Substitutions in a nanobody against a NIL domain-containing protein

The target is a bacterial NIL domain-containing protein: MTNARFHLTFPEHLISEPVIHRVGKDFGLVTNIRRANIEERHGWVILEVDGTDEAIAAAAAWLASQGVQVDRLEA

The starting nanobody, numbered sequentially like the target, is: EVQLVESGGGLVQPGGSLTLSCAASGFVGNDVFEAWYRQAPGKKRELVAYILSSGGTRYMDSVKGRFTISRDNAKNSVYLQMNSLRAEDTAVYYCAKFSIDQTGGRLTPTVYWGQGTLVTVSS

Predicted starting complex, target first:
């Protein structure tokens, strides 16, 4: 099991979507929001995830493919 | 050039079975996972199942126990075995390959999609 931390920037059309819930559910990750700023047309989140290295990579690829800007952070 | 071609869709009665195939041509060096998605009329495309490069699999709850994803690396193919089909499984099914490159901290995705194969479950 691995811990990873991401800075996620959400485009306007994803602000109302339950994207973080889908990351946890669809990829089997334990998610923890460390910091967030969610406004009507802009949002970012520092998301911490626990899971296997491969599930984390799959979730990050999916997020990026949805138009989320994904930056992996060092602990 | 990467191309994905789905096959195996068709009309089937409730309770029936179908096997979908996805043959890939071309090379995708940084594959992270391969997946099946589906899209029913008027709905958003949804993840059905995926298989990681290590062979780990995951399924959405509504298909768990009925669908099985598998991969044959020698044939560069991914399969979806669908059993105990229900009317709500009616959709266009798409295979996808996800790759990702990382530069610094930034992740850049590439997703390859097939054109889709229609599955209709109706009596």
């Amino acid at each position: 099991m691995t811990n990873a931390r991401f800075h996620l920037t959400f485009p306007e059309h994803l602000i109302s979507e339950p994207v973080i819930h889908r990351v946890g559910k669809d990829f089997g990750l334990v998610t923890n929001i460390r910091r967030a700023n969610i406004e009507e047309r802009h949002g970012w989140v520092i998301l911490e995830v626990d899971g296997t290295d491969e599930a984390i990579a799959a979730a990050a690829a999916w997020l990026a493919s949805q138009g989320v800007q994904v930056d992996r952070l060092e602990a | 050039e990467v191309q994905l071609v789905e096959s195996g869709g068709g009309l089937v009665q409730p309770g029936g079975s179908l096997t979908l195939s996805c043959a890939a041509s071309g090379f995708v060096g940084n594959d992270v996972f391969e997946a099946w998605y589906r899209q029913a009329p008027g709905k958003k495309r949804e993840l059905v199942a995926y298989i990681l490069s290590s062979g780990g699999t995951r399924y959405m709850d509504s298909v768990k126990g009925r669908f099985t994803i598998s991969r044959d690396n020698a044939k560069n193919s991914v399969y979806l075995q669908m059993n105990s089909l229900r009317a709500e499984d009616t959709a266009v099914y798409y295979c996808a390959k996800f790759s990702i490159d990382q530069t610094g901290g930034r992740l850049t995705p590439t997703v390859y999609w097939g054109q889709g194969t229609l599955v209709t479950v109706s009596s």

Every verdict on binding here comes from assessing a predicted structure, so both structures and outcomes are computed rather than measured.

Does P to G at position 109, in the binder's CDR3, leave predicted affinity intact? It actually rises greatly, and this variant becomes the baseline. Proline rests against the target's helical A64 and S65, whereas glycine only grazes them and A61. Removing the ring may let the loop settle against the helix. Elsewhere, binder F33 gains contact with target F27, and binder F98 loses target A61.

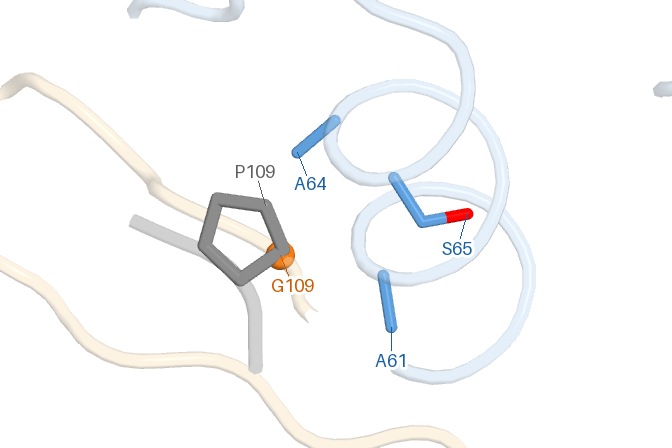
P to G at position 109 beside target A61, A64 and S65, with the old residue gray, the new orange and the target blue. In every panel, a dashed line is a polar contact in that particular model; the text counts only contacts that most of the models share.

Is predicted binding worse or better with V to F at position 32, in CDR1? Worse, so valine stays. Valine touches target A57, A58 and A61, while phenylalanine reaches only the first two. A compact side chain seems to fit this alanine patch better.

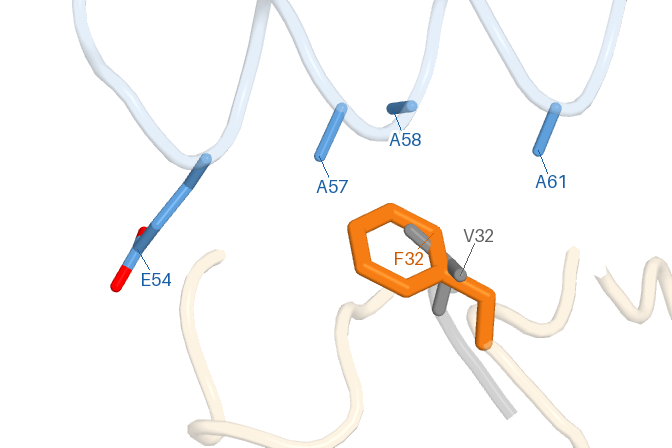
V to F at position 32, with target E54, A57, A58 and A61.

Suppose G to I at position 105 were introduced into CDR3. What would happen to binding? It is predicted to improve, and the baseline takes the substitution. The backbone hydrogen bond to target R72 persists, and isoleucine adds packing against target D71. Its branched side chain may also favor the extended shape that pairs with a strand.

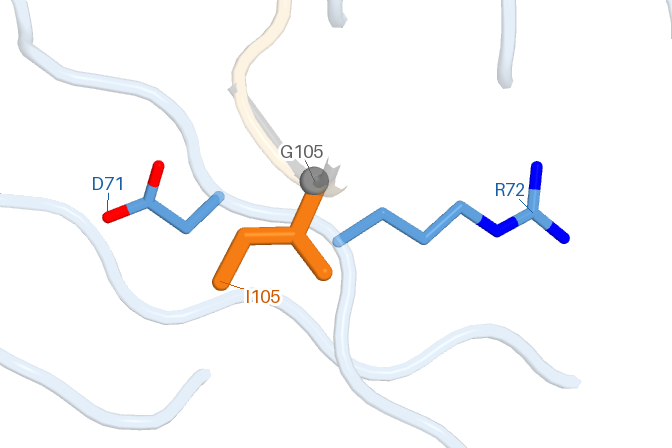
G to I at position 105, with target D71 and R72.

Does D to S at position 101, in CDR3, preserve predicted affinity? Yes, it is about the same, and the baseline keeps aspartate. Neither residue makes lasting contact with the target.

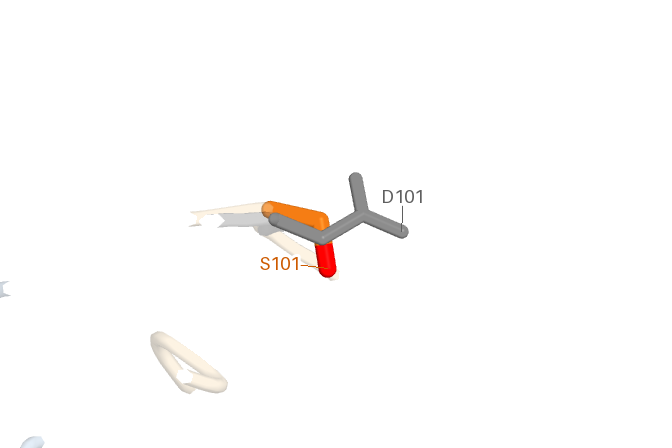
D to S at position 101, with no target residue near enough to draw.

Is modelled binding worse or better with Y to R at position 50, in CDR2? Better, and arginine is carried forward. Tyrosine lies against target F27, while arginine hydrogen-bonds to the backbone of target D26 and F27. Binder F33, L52 and R58 gain packing on target W62, A55 and G28 respectively, though binder V32 loses target A61 and R58 loses its bond to D26. With so much shifting, the gain need not come from arginine's own bonds.

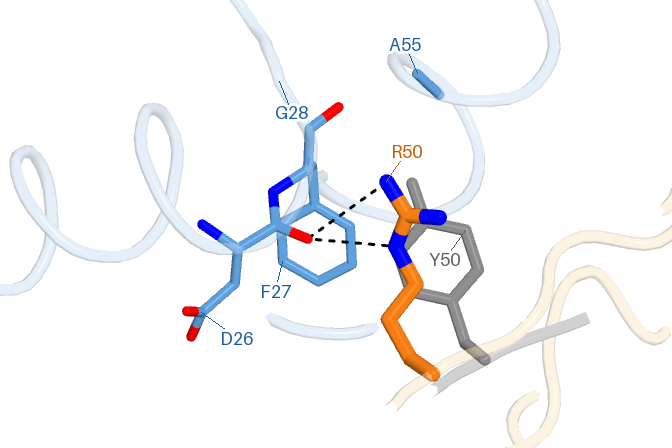
Y to R at position 50, with target D26, F27, G28 and A55.

What would G to L at position 109 do to binding? It is predicted to weaken greatly, so glycine stays. Glycine skims target A61, A64 and S65, but the leucine variant cannot be placed reliably. Since proline also fares poorly, there is probably little room beside this helix.

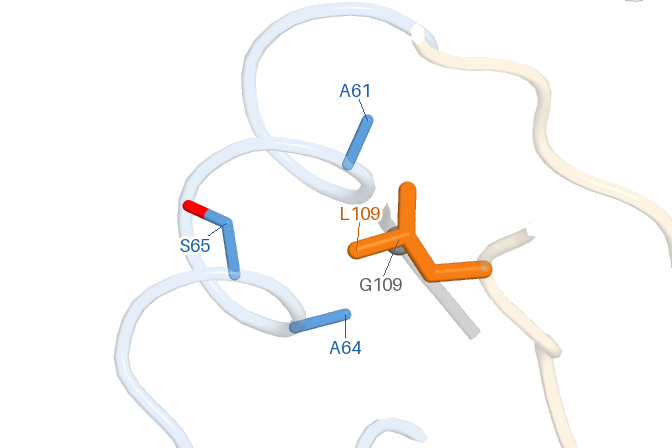
G to L at position 109, with target A61, A64 and S65.

Does F to I at position 33, in CDR1, leave predicted affinity intact? No, it drops sharply, and the baseline stands. Phenylalanine spans target F27, A58 and W62, whereas isoleucine reaches only A58, suggesting that the ring is needed to meet the two aromatics. Binder V32 and R50 also lose contacts, although binder S53 gains a hydrogen bond to target E54.

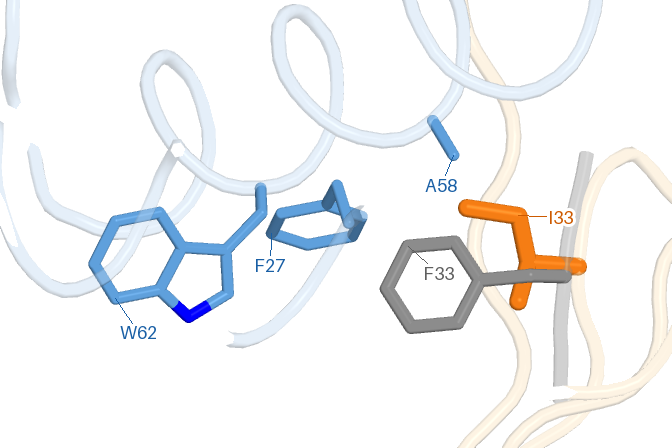
F to I at position 33, with target F27, A58 and W62.

Is predicted binding worse or better with L to Y at position 52, S to D at 54 and L to G at 107? Far worse, and none is kept. In the baseline's CDR2, L52 touches target E54 and A55, and S54 hydrogen-bonds to that glutamate. In CDR3, L107 lies against target F6 and V70. Charge repulsion or lost packing could be responsible, but the variant has no dependable structure and the effects cannot be separated.

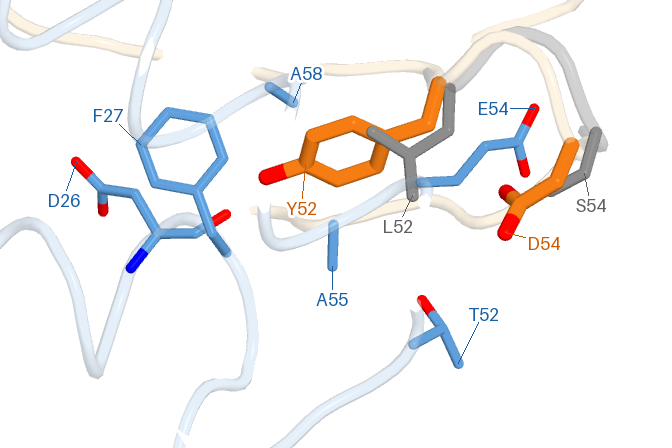
L to Y at position 52 and S to D at 54, overlaid on the baseline pose near target E54 and A55.

Suppose we combine D to L at position 31, I to L at 100 and V to A at 111. What happens? Predicted binding improves, and all three enter the baseline. In CDR3, L100 adds target A57 to the A60 and A61 that isoleucine covers, while A111 only brushes target S65, where valine packs. Position 31, in CDR1, has no stable contact either way. Wider coverage of the alanines is a plausible cause, though no substitution is tested alone.

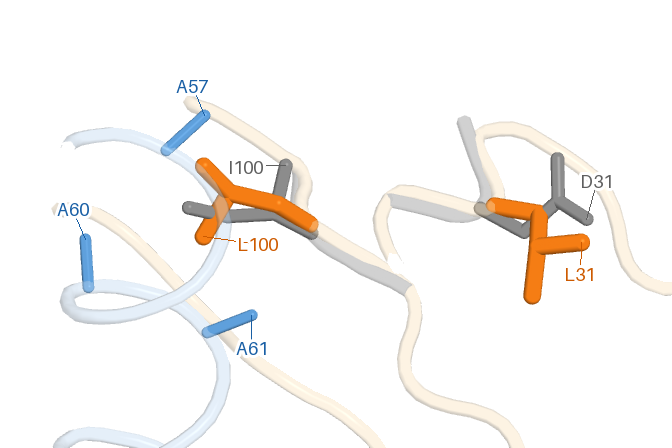
I to L at position 100 and D to L at 31, with target A57, A60 and A61.

Does the reversal, R to Y at position 50, preserve predicted affinity? Yes, though the baseline retains arginine. Tyrosine trades the backbone bonds for packing on target F27, and binder R58 regains its bond to target D26 while contacts with target W62 and G28 are lost. The contacts do not explain why arginine's earlier advantage disappears.

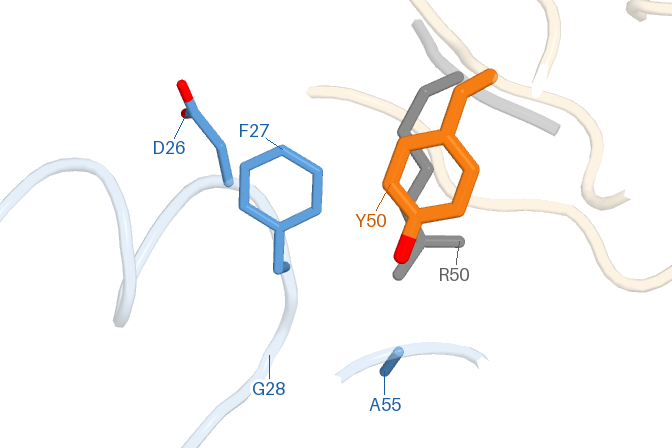
R to Y at position 50, with target D26, F27, G28 and A55.

Is computed binding worse or better with S to Y at position 54, R to H at 58 and F to N at 98? Far worse, so the baseline holds. In CDR2, Y54 packs against target E54, which serine now hardly meets. H58 touches target D26, giving up arginine's bond to the target's K25 backbone and its packing on F27 and G28. In CDR3, N98 replaces packing on target W62 and S65 with a hydrogen bond to S65. Binder K44 also loses its salt bridge to target E17. Any of these losses may contribute.

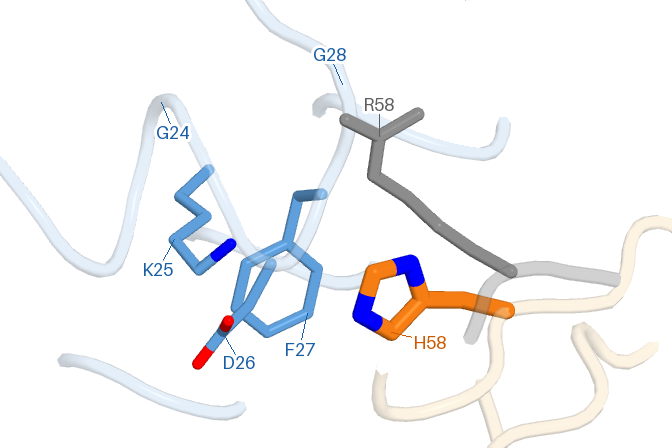
R to H at position 58, with target G24 through G28.

What would follow from I to L at position 105, R to W at 106 and L to M at 107? Binding is expected to weaken, and none is adopted. Backbone bonds to target V70 and R72 survive, and M107 adds target A60. However, positions 105 and 106 both lose target D71, salt bridge included, which may together account for the decline.

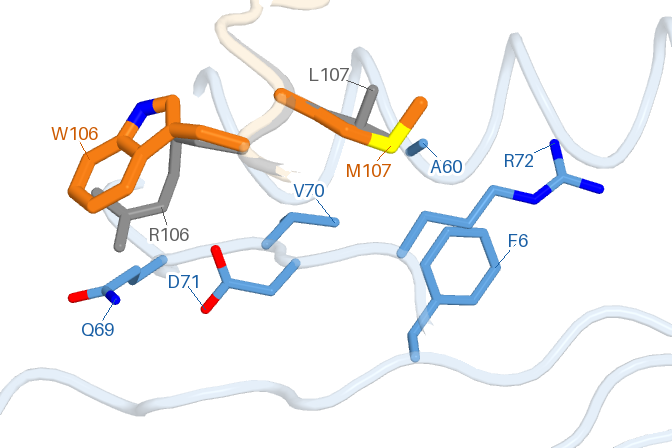
L to M at position 107 and R to W at 106, with target F6, A60 and Q69 through R72.

Does R to Q at position 50 leave predicted affinity intact? Yes, and the baseline is unchanged. Glutamine keeps the bond to the target's D26 backbone and packs against F27, so a positive charge appears unnecessary here.

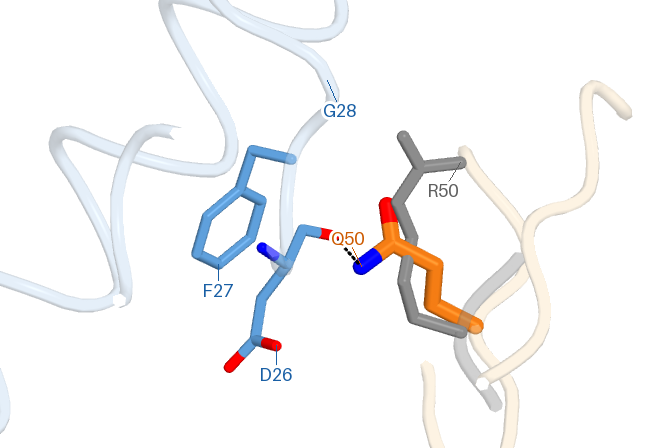
R to Q at position 50, with target D26, F27 and G28.

Is predicted binding worse or better with F to K at position 33, R to K at 50 and T to A at 108? Far worse, with no trustworthy placement, and all three are dropped. In the baseline, R50 bonds to the target backbone and T108, in CDR3, just grazes target A64. Putting a charge where F33 meets target F27 and W62 is the likeliest problem, though it is not isolated.

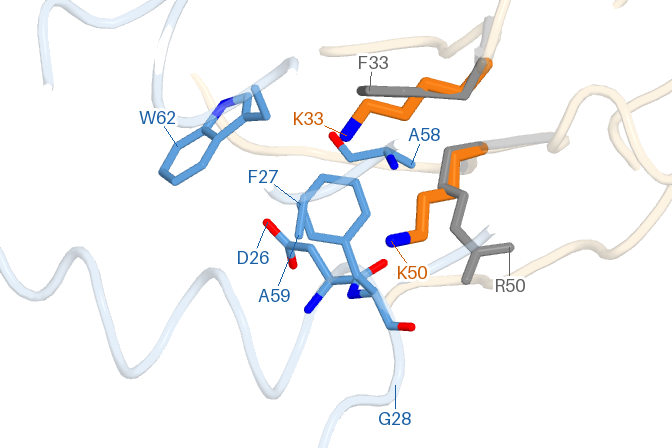
F to K at position 33 and R to K at 50, overlaid on the baseline pose near target D26, F27, A58 and W62.

Suppose F to H at position 98 were introduced. What would binding do? Little change is predicted, and phenylalanine stays. Its packing on target W62 and S65 gives way to light contact with these and A61, while binder R50 gains packing on target F27. Close packing at 98 seems dispensable, at least with a ring present.

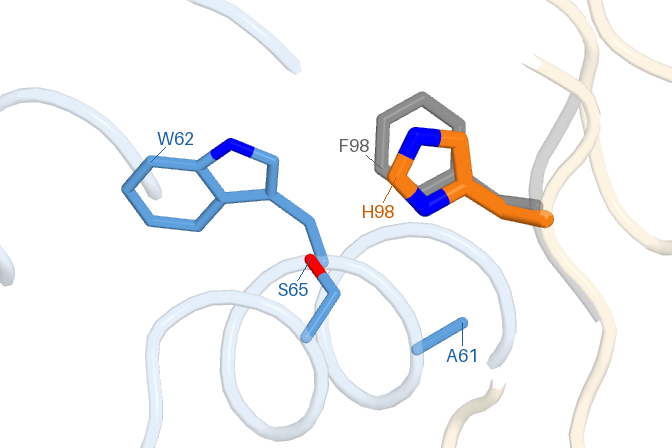
F to H at position 98, with target A61, W62 and S65.

Does L to F at position 107 preserve modelled affinity? Yes, without displacing leucine from the baseline. Phenylalanine keeps the packing on target F6 and V70 and the backbone bond to V70. It also reaches target A60 and R72, to no evident benefit.

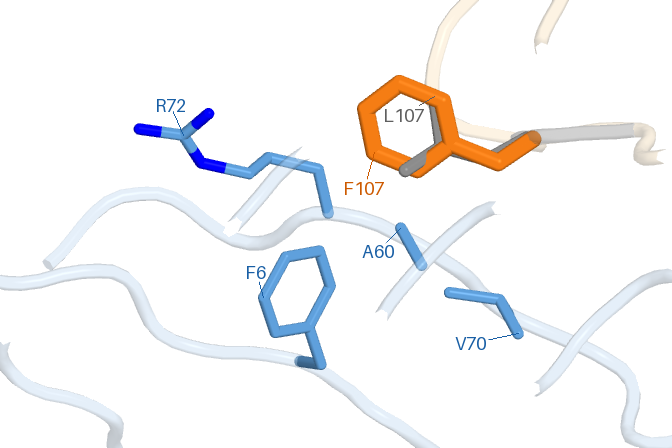
L to F at position 107, with target F6, A60, V70 and R72.

Is predicted binding worse or better with R to E at position 50? Neither, so arginine remains. Glutamate gives up the bonds to the target backbone and rests against target F27. Tolerance of a reversed charge suggests that this position demands little in the present baseline.

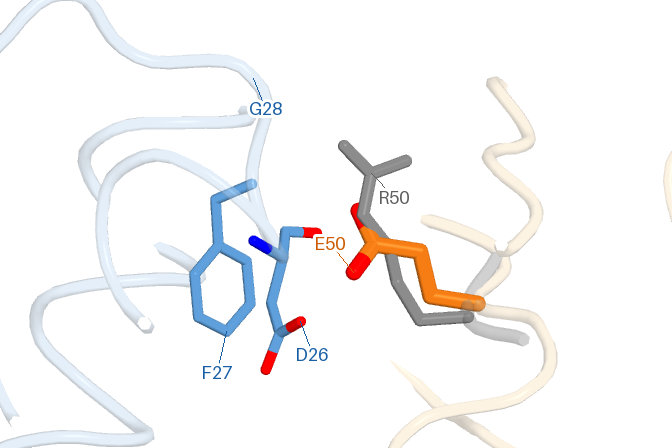
R to E at position 50, with target D26, F27 and G28.

What would happen with L to Y at position 52, R to L at 106 and G to D at 109? Predicted binding weakens greatly, and the baseline stands. No reliable structure shows what becomes of L52's contacts with target E54 and A55, or R106's with target Q69 and D71. Aspartate may crowd the helix that glycine skims, but tyrosine at 52 is also suspect, having appeared in another poor variant.

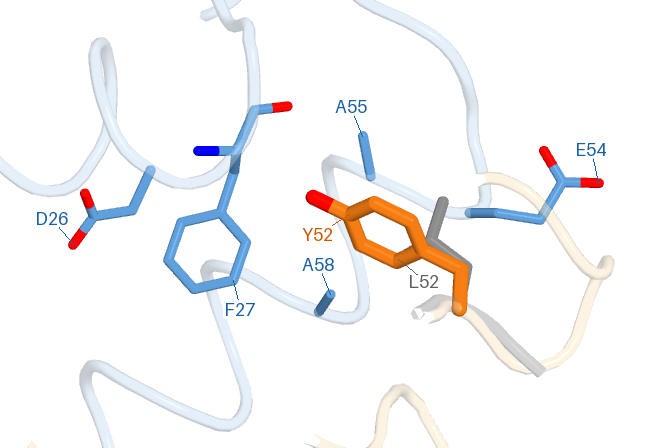
L to Y at position 52, overlaid on the baseline pose near target F27, E54 and A55.

Does R to L at position 106 alone leave predicted affinity intact? Yes, though arginine is retained. Leucine forfeits the salt bridge to target D71 and only brushes Q69, V70 and D71. That bridge therefore seems optional, and the previous variant's decline points toward position 52 or 109.

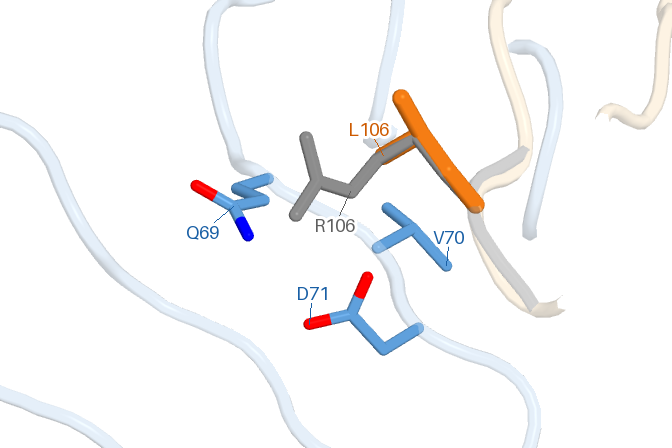
R to L at position 106, with target Q69, V70 and D71.

The best design carries L31, R50, L100, I105, G109 and A111, and is predicted to bind far better than the start, with a confidently modelled interface: EVQLVESGGGLVQPGGSLTLSCAASGFVGNLVFEAWYRQAPGKKRELVARILSSGGTRYMDSVKGRFTISRDNAKNSVYLQMNSLRAEDTAVYYCAKFSLDQTGIRLTGTAYWGQGTLVTVSS

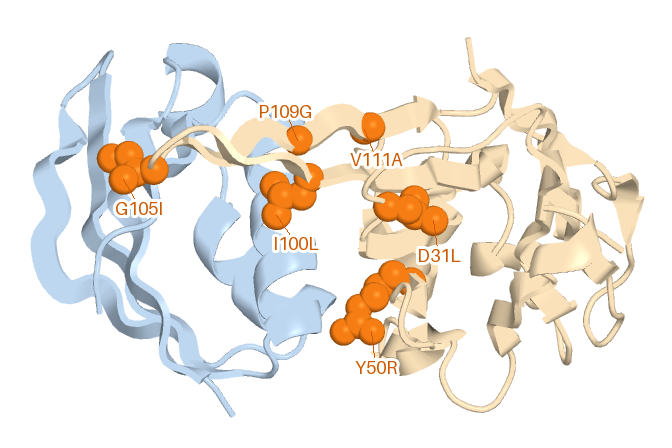
The final complex, with the target pale blue, the binder pale orange and side chains that differ from the start as orange spheres.

What, then, does this target want? Along its helices, the predictions favor phenylalanine at binder position 33 against target F27 and W62, compact valine at 32, and glycine at 109. Leucine at 100 covers the target's alanines, though its support comes from a combined change. Along the target's strand, they favor backbone pairing through binder positions 105 and 107, with isoleucine at 105 and leucine or phenylalanine at 107.

The predictions allow latitude at binder positions 50, 101 and 106, and accept histidine at 98. They disfavor phenylalanine at 32, loss of the ring at 33 and larger residues at 109. Binder L52, S54 and R58 are replaced only in combinations that fare badly, so keeping them is the cautious choice.